# Shaping a minibinder for a charged glycosyltransferase surface

How can a small protein hold on to a surface where lysines and arginines lie among acidic side chains, exposed hydrophobic groups and a glycine-rich loop? Charges that meet there give up some of their water, while nonpolar groups need partners of a suitable shape. That is the problem posed by this site on a glycosyltransferase family 2 protein from Comamonadaceae, whose sequence here may represent a single domain.

The target sequence: MNSTHPPILLTSSVVAHDTGVALSDTQERTQLALESVREWLRIDPGLRIVLCDGSGFDFSELVADRFPQADIECLPFHNDAERVRQFGRGYGEGEIVRYATKHSRFIAQAGCFAKCTSKLWVENYAECLKHWNGNMRFKGVFLDVFSPWKKTEFAYIDTRFYMVSCDSYRRYFEDAHLHIRKEQGHGLEECFRDVVREKALAHILLPIPPVIAGIGGGTGTHYRNPLKRRLKEKLRLQLVRASRDHAHLF

The starting minibinder, 93 residues long: MFEDFEDFFEDDDDVDEIPSKLARVFAPQFGKEIGPDNMSVTYSKEDGKNYITFTVKNPKLIDEINKFVKEAQEFVEERFPNLKIILKLIIKN

A model of the two together, with the target as the first chain:
């Protein structure tokens, strides 16, 4: 990996502000973040990683001990707890990314970044990177793709993982989280979709589905056939890419 | 009605984010049934319980609204039986 490939920006918030009851949660969240760093380095050992924690937690000693051969930049950031409580986690994430883009040496050198929520990684990142266009690549979420009588809808952008140049981020997305309206169900994901539509952006969606993975919780959910699910997602994207109304987004 | 919604939830989804994601996915579909200008779907958490609130102003399609919310409740109970998720319907005039 060299300076022309995006560094991975991992966003975390491991410390809860509320109570001492959160101490065991902090330790668990910290370990999940470190495990995602391990998984990213398994995918590509040459990645530059920017780990920015919005609760002010400094990962520097932990990453130096655990990953001494890796290029990891740790940025502790103290989010405004009152605003995060008022406007939600999407607001807090927007502030973390904005802070990281201003203070990261790796991001400044590369002029771009791939954002991923800590605890997560992208199993097919190498394939996603092949579709990096030097500008921006998002996972779009579309509804009613398989319906013969309902219009396919571009519902939102999945903000767990995306690739963006610093120029495009500053021009279009740096302030997107300031438009969150939590009381109307309008989160960061909808704000990103709104930017794409309002600015008439084109060629901004990944043409393949990113495989976002993490150390999962037991939700009681069961997929009957993971391969069938992956094939259906590929078909969904093929149909959207072929559509008159949405093809320009790819 | 909710067949394609399974495609948006993964085994490793953060349990704490599932209720807000449900609201996000329900909102566009509800808007198609009712008309987007007169409705909202919001998430809130109170006393350890997760609420997804469907709000409609001056509805014309009461039976369809009630059917949507009932089917959404059934989907949530079937798909996420271990989560404390309560769907509410508020009608404003």
């Amino acid at each position: 990996m060299n300076s022309t490939h995006p560094p991975i920006l991992l966003t975390s918030s491991v410390v809860a502000h509320d109570t001492g009851v959160a101490l065991s949660d902090t330790q668990e969240r910290t370990q999940l973040a470190l495990e995602s760093v391990r998984e990213w380095l398994r995918i590509d050992p040459g990645l530059r990683i920017v780990l920015c924690d919005g609760s002010g937690f400094d990962f520097s000693e932990l990453v130096a001990d655990r990953f001494p051969q890796a290029d990891i930049e740790c940025l502790p950031f103290h989010n405004d707890a009152e605003r995060v409580r008022q406007f939600g986690r999407g607001y807090g994430e927007g502030e973390i990314v904005r802070y990281a883009t201003k203070h990261s040496r790796f991001i400044a050198q590369a002029g771009c970044f791939a954002k991923c929520t800590s605890k997560l990684w992208v199993e097919n990142y190498a394939e996603c990177l092949k579709h990096w266009n030097g500008n921006m690549r998002f996972k779009g979420v579309f509804l009613d793709v398989f319906s013969p009588w309902k219009k396919t809808e571009f519902a939102y952008i999945d903000t767990r993982f995306y690739m963006v140049s610093c120029d495009s981020y500053r021009r279009y997305f740096e302030d997107a989280h300031l438009h969150i309206r939590k009381e109307q169900g309008h989160g960061l994901e909808e704000c990103f979709r709104d930017v794409v539509r309002e600015k008439a952006l084109a060629h901004i969606l990944l043409p393949i589905p990113p495989v976002i993975a993490g150390i999962g919780g037991g939700t009681g959910t069961h997929y009957r056939n993971p391969l069938k699910r992956r094939l259906k997602e590929k078909l969904r994207l093929q149909l959207v890419r072929a559509s008159r109304d949405h093809a320009h987004l790819f | 009605m909710f067949e394609d919604f399974e495609d948006f939830f993964e085994d490793d989804d953060d349990v704490d984010e599932i209720p807000s994601k449900l609201a996000r996915v329900f909102a566009p579909q509800f808007g198609k049934e009712i008309g987007p200008d007169n409705m909202s779907v919001t998430y809130s958490k109170e006393d350890g319980k997760n609420y997804i609130t469907f709000t409609v102003k001056n509805p014309k399609l009461i039976d369809e609204i009630n059917k949507f919310v009932k089917e959404a409740q059934e989907f949530v109970e079937e798909r996420f039986p271990n989560l404390k998720i309560i769907l509410k319907l508020i009608i404003k005039n």

All structures and binding effects described here are computational predictions, not experimental findings. A script chooses the substitutions, which are always in the binder, and each variant is compared with the parent sequence, the best design up to that point.

## 1. E17Q and P28Y

What happens when the binder's second helix takes E17Q and P28Y? The variant is disfavored by the calculation, and no reliable pose emerges. In the parent, E17 forms a salt bridge with target R89, and P28 rests against target L143. Glutamine gives up the charge, while tyrosine puts a large aromatic group in place of a compact ring. Either could be responsible.

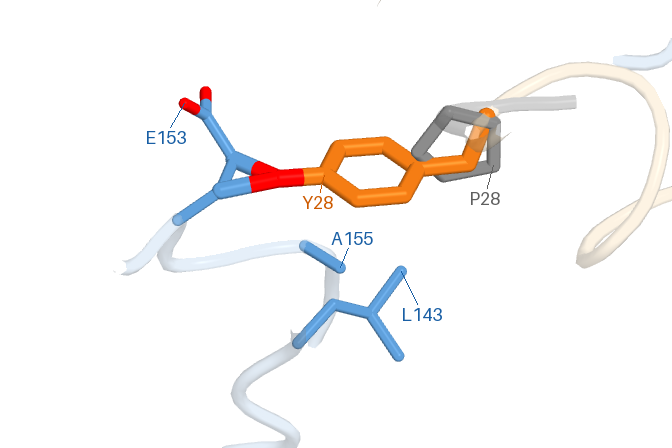
P28Y beside target L143, E153 and A155, with the old side chain gray, the new one orange and target residues blue. The close-ups each come from a single predicted structure, whose polar contacts are dashed; the text counts only contacts that most of the models share.

## 2. D12G and E17V

How does D12G, in the loop after the first helix, fare alongside E17V? The calculation disfavors the pair. Binder D12 lies against target A213 and G214, and glycine leaves no side chain to do so. Valine, for its part, cannot pair with target R89. Without a dependable pose for the variant, these possible costs cannot be separated.

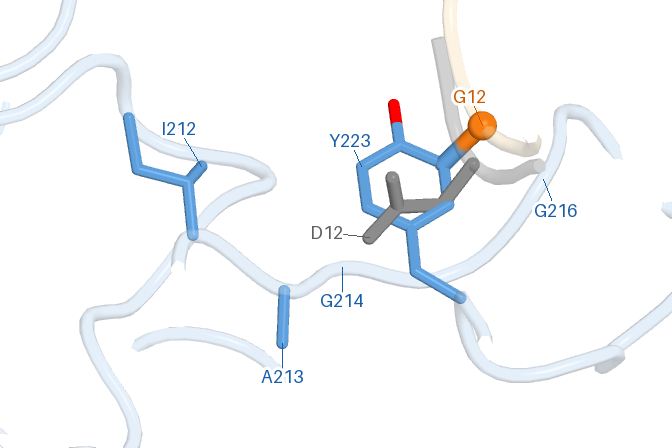
D12G near target I212, A213, G214, G216 and Y223.

## 3. E6Q and E33Q

What about exchanging acid for amide in the first and second helices, with E6Q and E33Q? This variant is strongly disfavored, and its placement becomes uncertain. Binder E6 only grazes target Y223 and R229, whereas E33 forms a salt bridge with target K150. Glutamine is close to glutamate in shape, so lost charge is the likely cause, though neither position is tested alone.

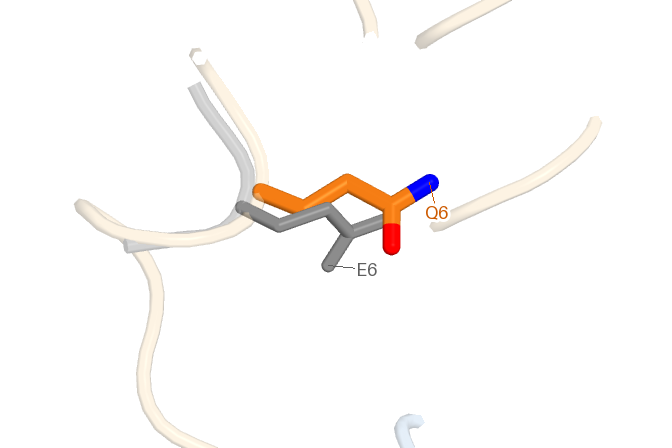
E6Q, overlaid on the parent pose, with no target residue near enough to draw.

## 4. D12N and D14M

How does the loop after the first helix respond to D12N and D14M? The calculation favors this variant, which becomes the parent sequence. N12 stays against target A213 but loses the contact with G214. M14 trades a salt bridge with target K119 for packing against K119 and L120, plausibly because methionine suits leucine and the hydrocarbon stem of lysine.

Elsewhere, the backbone of binder E6 gains a hydrogen bond to target Y223, and binder R79 gains one to target T219. The benefit belongs to the pair, and it shows that a variant can improve while giving up a salt bridge.

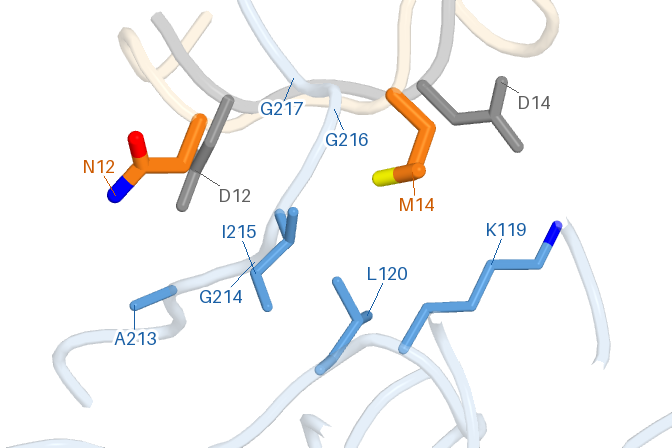
D12N and D14M with target K119, L120 and the stretch from A213 to G217.

## 5. D4E and V25L

What does a little extra length do, with D4E in the first helix and V25L in the second? The pair is favored and is carried into the parent sequence. In the outgoing parent, D4 merely brushes target F146. E4 reaches target L143 and hydrogen-bonds to the backbone of D144, despite approaching that residue's negative charge. L25, like the valine before it, is only lightly in touch with target L143 and Y156.

Binder F8 also settles against target R236, while the E6 bond to target Y223 and a salt bridge from binder D13 to target R160 disappear. Glutamate's reach is a plausible explanation for the gain, but leucine may contribute.

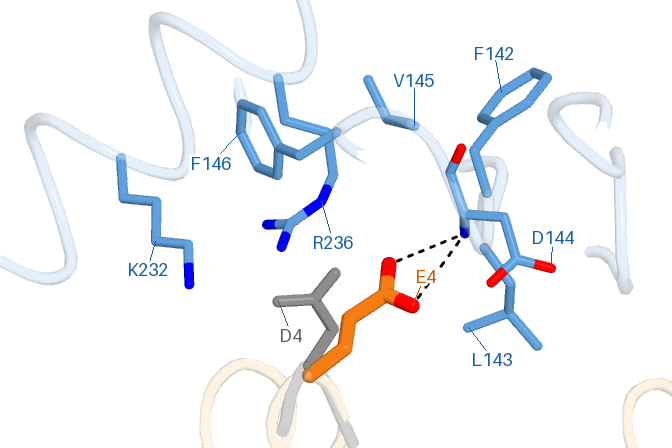
D4E near target residues F142 to F146, K232 and R236.

## 6. D7E and F8Y

Where do D7E and F8Y, neighbors in the first helix, take the design? The calculation is essentially indifferent, so the parent stays. E7 keeps the salt bridges with target K232 and R236 and the backbone hydrogen bond to R229, but no longer packs against R236. Y8 preserves phenylalanine's packing on target V141, L143 and R236 and adds a hydrogen bond to the F142 backbone.

Meanwhile, binder E10 loses its salt bridge with target R229 and approaches the like charge of E233. Gains and losses may cancel, with the acid and the aromatic ring both preserved.

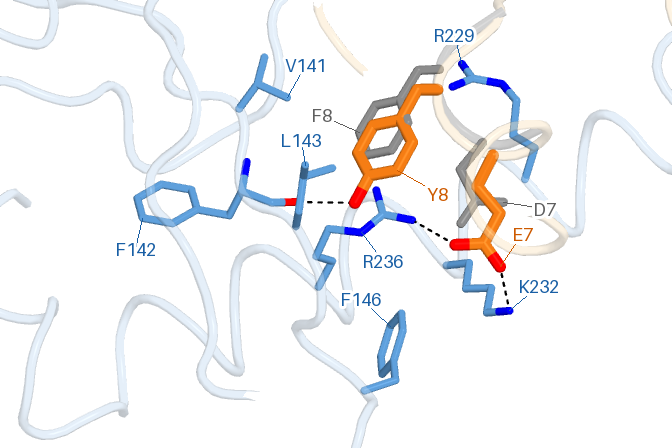
F8Y and D7E among target V141, F142, L143, R229, K232 and R236.

## 7. L25N and R79E

What follows from L25N in the second helix and R79E in the third? The calculation strongly disfavors them and yields no trustworthy pose. Binder L25 has only marginal contact with target L143 and Y156, and R79 sits near the positive target R224, where a charge reversal might seem helpful. These contacts do not explain the result. Asparagine, being polar and a poor helix former, may unsettle the binder itself.

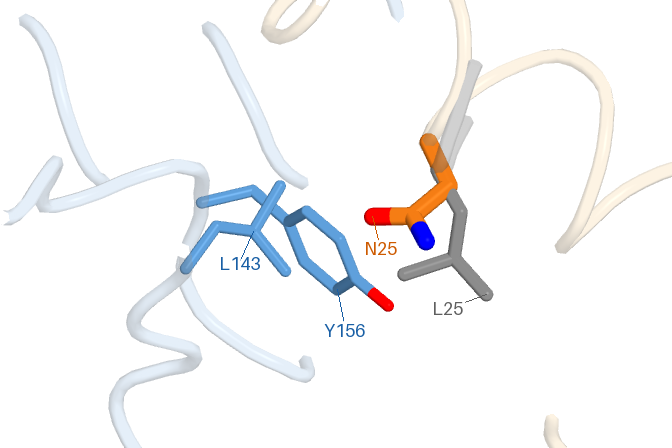
L25N, overlaid on the parent pose, near target L143 and Y156.

## 8. E4Q and D16L

How do E4Q in the first helix and D16L in the second compare with the parent? They are heavily disfavored, leaving the binding arrangement unresolved. Glutamine could in principle keep E4's packing on target L143 and its bond to the D144 backbone, and D16 has no persistent target contact. Local contacts therefore say little, although removing acids may weaken the predicted attraction to this site's basic residues.

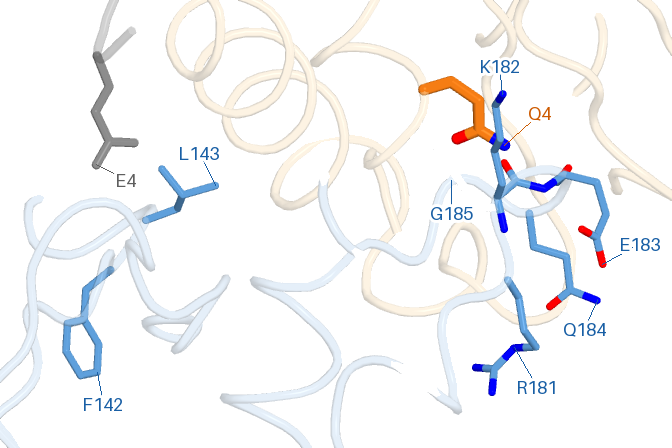
E4Q, overlaid on the parent pose, with target F142, L143 and R181 to G185.

## 9. D7Q and F9L

What is the effect of D7Q in the first helix, with F9L just beyond it? The variant is strongly disfavored by the calculation, with no convincing pose. Binder D7 forms salt bridges with target K232 and R236, which glutamate retains in variant 6 but glutamine cannot. That suggests a need for negative charge. However, F9, whose backbone hydrogen-bonds to target R224, changes too and may share the blame.

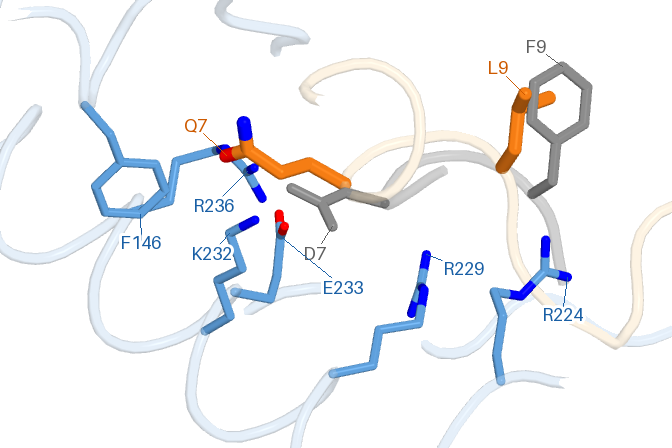
D7Q and F9L, overlaid on the parent pose, near target R224, R229, K232 and R236.

## 10. K32W and E78Q

What does the model make of K32W in the second helix and E78Q in the third? It disfavors them by a wide margin and cannot place the binder reliably. K32 forms a salt bridge with target D144 and a hydrogen bond to the K151 backbone, a role that bulky, neutral tryptophan is poorly equipped to fill. E78 has no lasting target contact, making K32W the likelier cause, though this is unproven.

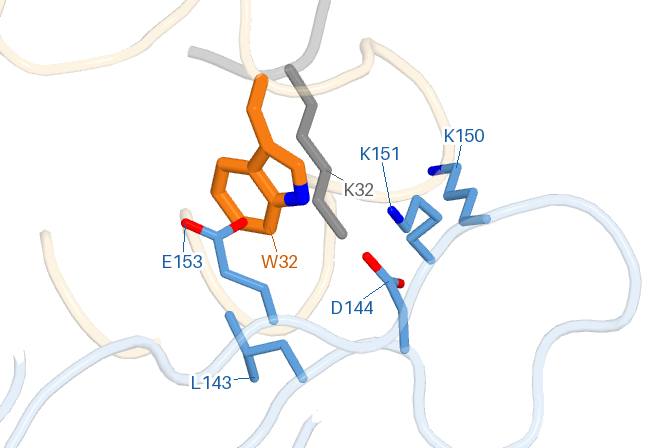
K32W, overlaid on the parent pose, near target D144, K150, K151 and E153.

## 11. N12H and N82S

How do the loop substitutions N12H and N82S turn out? The calculation strongly disfavors the variant, and the binder adopts a different pose. In the parent, N12 skims target I212, A213, G214, G217 and G218, whereas H12 ends up loosely beside Y156, E189, T219 and Y223. S82 loses asparagine's faint contact with target T221. Histidine may fit the glycine-rich loop poorly, but such light contacts cannot establish why the binder moves.

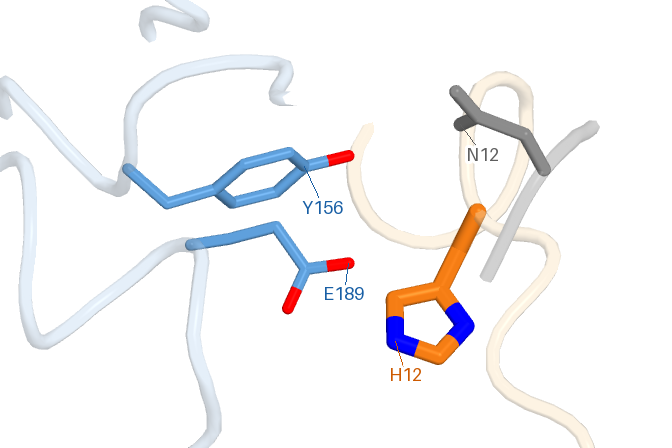
N12H near target Y156 and E189, with the parent binder overlaid on the variant's pose.

## 12. F9A

What happens with F9A alone, at the start of the loop after the first helix? It is strongly disfavored, and the pose is no longer well defined. F9 hydrogen-bonds to target R224 through its backbone, which alanine also has, so that contact does not explain the loss. The side chain evidently matters, perhaps by supporting the shape of the binder's loop.

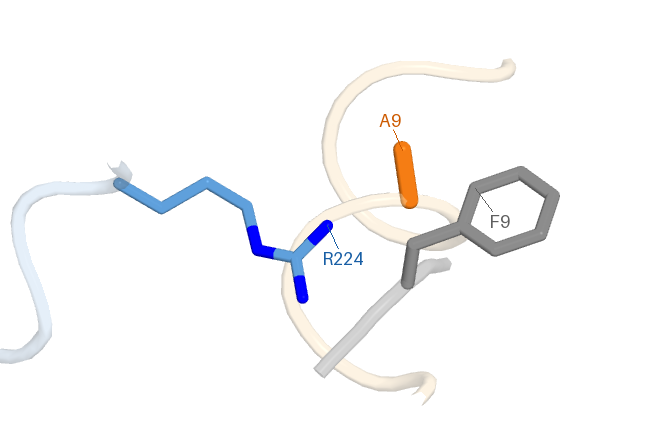
F9A, overlaid on the parent pose, beside target R224.

## 13. F9R and E17L

And what of F9R, combined with E17L in the second helix? This pair is sharply disfavored by the calculation, with no credible pose. Arginine brings a positive charge to a position whose backbone meets target R224, so repulsion is possible, as is the loss of phenylalanine's nonpolar bulk. Leucine removes an acid that, in this parent, only brushes target K119.

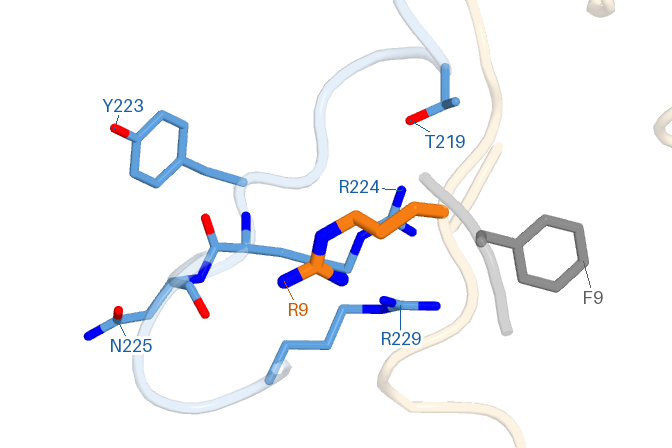
F9R, overlaid on the parent pose, near target Y223, R224, N225 and R229.

## 14. F8D and E78K

How does the design respond to F8D in the first helix and E78K in the third? The calculation strongly disfavors the combination. F8 packs against target V141, L143 and R236, while D8 scarcely reaches the latter two. Position 78 makes no steady target contact before or after.

Binder E4 loses its packing on target L143, and D7 its backbone bond to target R229. A new hydrogen bond from E4 to the target V145 backbone and a restored salt bridge from D13 to target R160 do not compensate. Together with tyrosine's tolerance in variant 6, this suggests that the hydrophobic patch needs a large ring more than another acid.

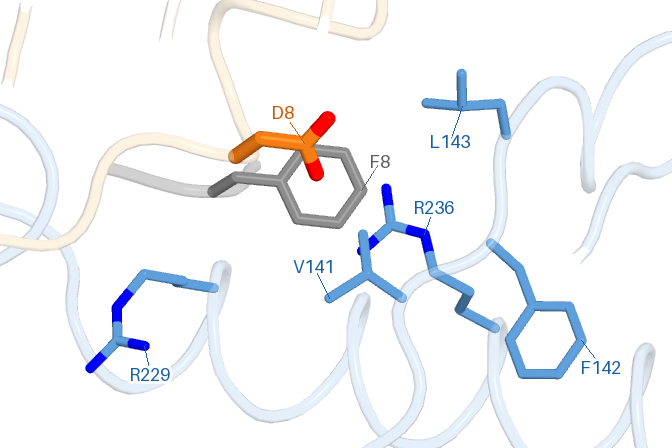
F8D near target V141, F142, L143, R229 and R236.

## 15. Y43W

What does Y43W do in the binder's first strand? It is favored by the calculation and joins the parent sequence. Neither tyrosine nor tryptophan keeps a steady contact with the target, but binder D11 gains a hydrogen bond to target H222. The benefit is probably indirect, perhaps through the larger ring altering the binder's own packing.

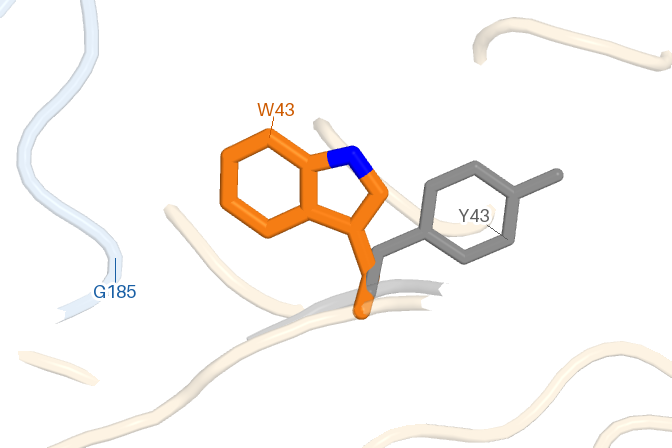
Y43W with target G185.

## 16. F9I and S40Y

What comes of F9I in the loop and S40Y in the first strand? The pair is neither favored nor disfavored to any clear degree, so the parent is kept. Where F9 now only grazes target R229, the I9 backbone hydrogen-bonds to Y223 and R229. Y40 lies against target Q184, as serine does.

Binder E17 gains salt bridges with target R89 and K119, and L25 packs on target Y156. In exchange, D11 loses its hold on target H222, and E10 its packing on target R229. Position 9 can thus do without an aromatic ring here. Bulk alone is not a sufficient rule, since leucine appears in a strongly disfavored variant, albeit with a different partner substitution and parent.

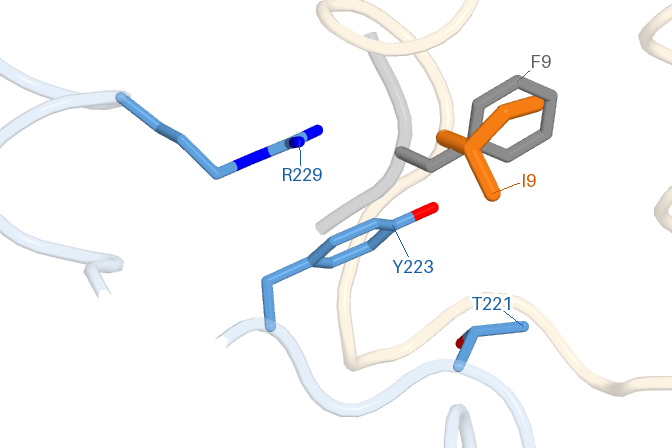
F9I near target T221, Y223 and R229.

## What the predictions favor at this site

The best design is variant 15, which carries D4E, D12N, D14M, V25L and Y43W. The calculation strongly favors it over the start and models its interface with confidence.

Its sequence: MFEEFEDFFEDNDMVDEIPSKLARLFAPQFGKEIGPDNMSVTWSKEDGKNYITFTVKNPKLIDEINKFVKEAQEFVEERFPNLKIILKLIIKN

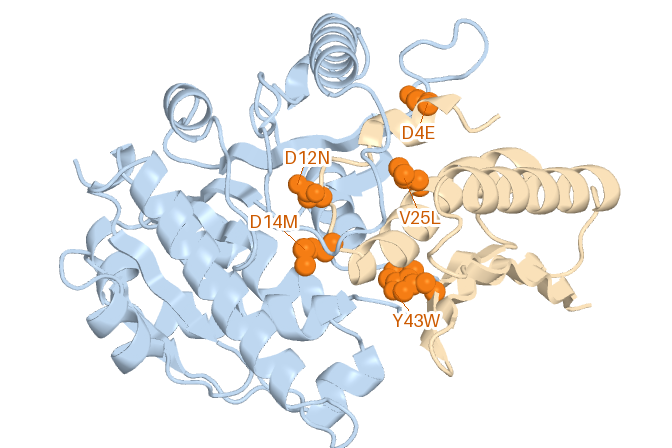
The final complex, with the target pale blue, the binder pale orange and side chains that differ from the start as orange spheres.

The predictions favor an acidic first helix and loop facing the target's basic residues. Binder E4 pairs with target R236, D7 with K232 and R236, and E10 with K139, R160 and R229. Beside these acids, position 8 appears to need an aromatic ring against target V141 and L143. Along the target's glycine-rich loop, binder M14 rests on G216, V15 and L83 on T219, and D11 hydrogen-bonds to H222.

The second helix supplies further charge pairs: binder D16 with target R89, R24 with E189 and E190, and K32 with D144. Compact P28 meets target L143 and E153, Q29 hydrogen-bonds to D144, and the strand residues S40 and T42 lie against target Q184. Several of these binder positions, including R24, are never varied, so their roles rest on the modeled structure alone.

Away from firm side-chain contacts, the predictions favor tryptophan over tyrosine at binder position 43 and phenylalanine over alanine at position 9. More tentatively, because the evidence comes from paired substitutions, they argue against neutralizing the first helix's acids, replacing F8 with an acid, making L25 polar or giving up the positive charge of K32.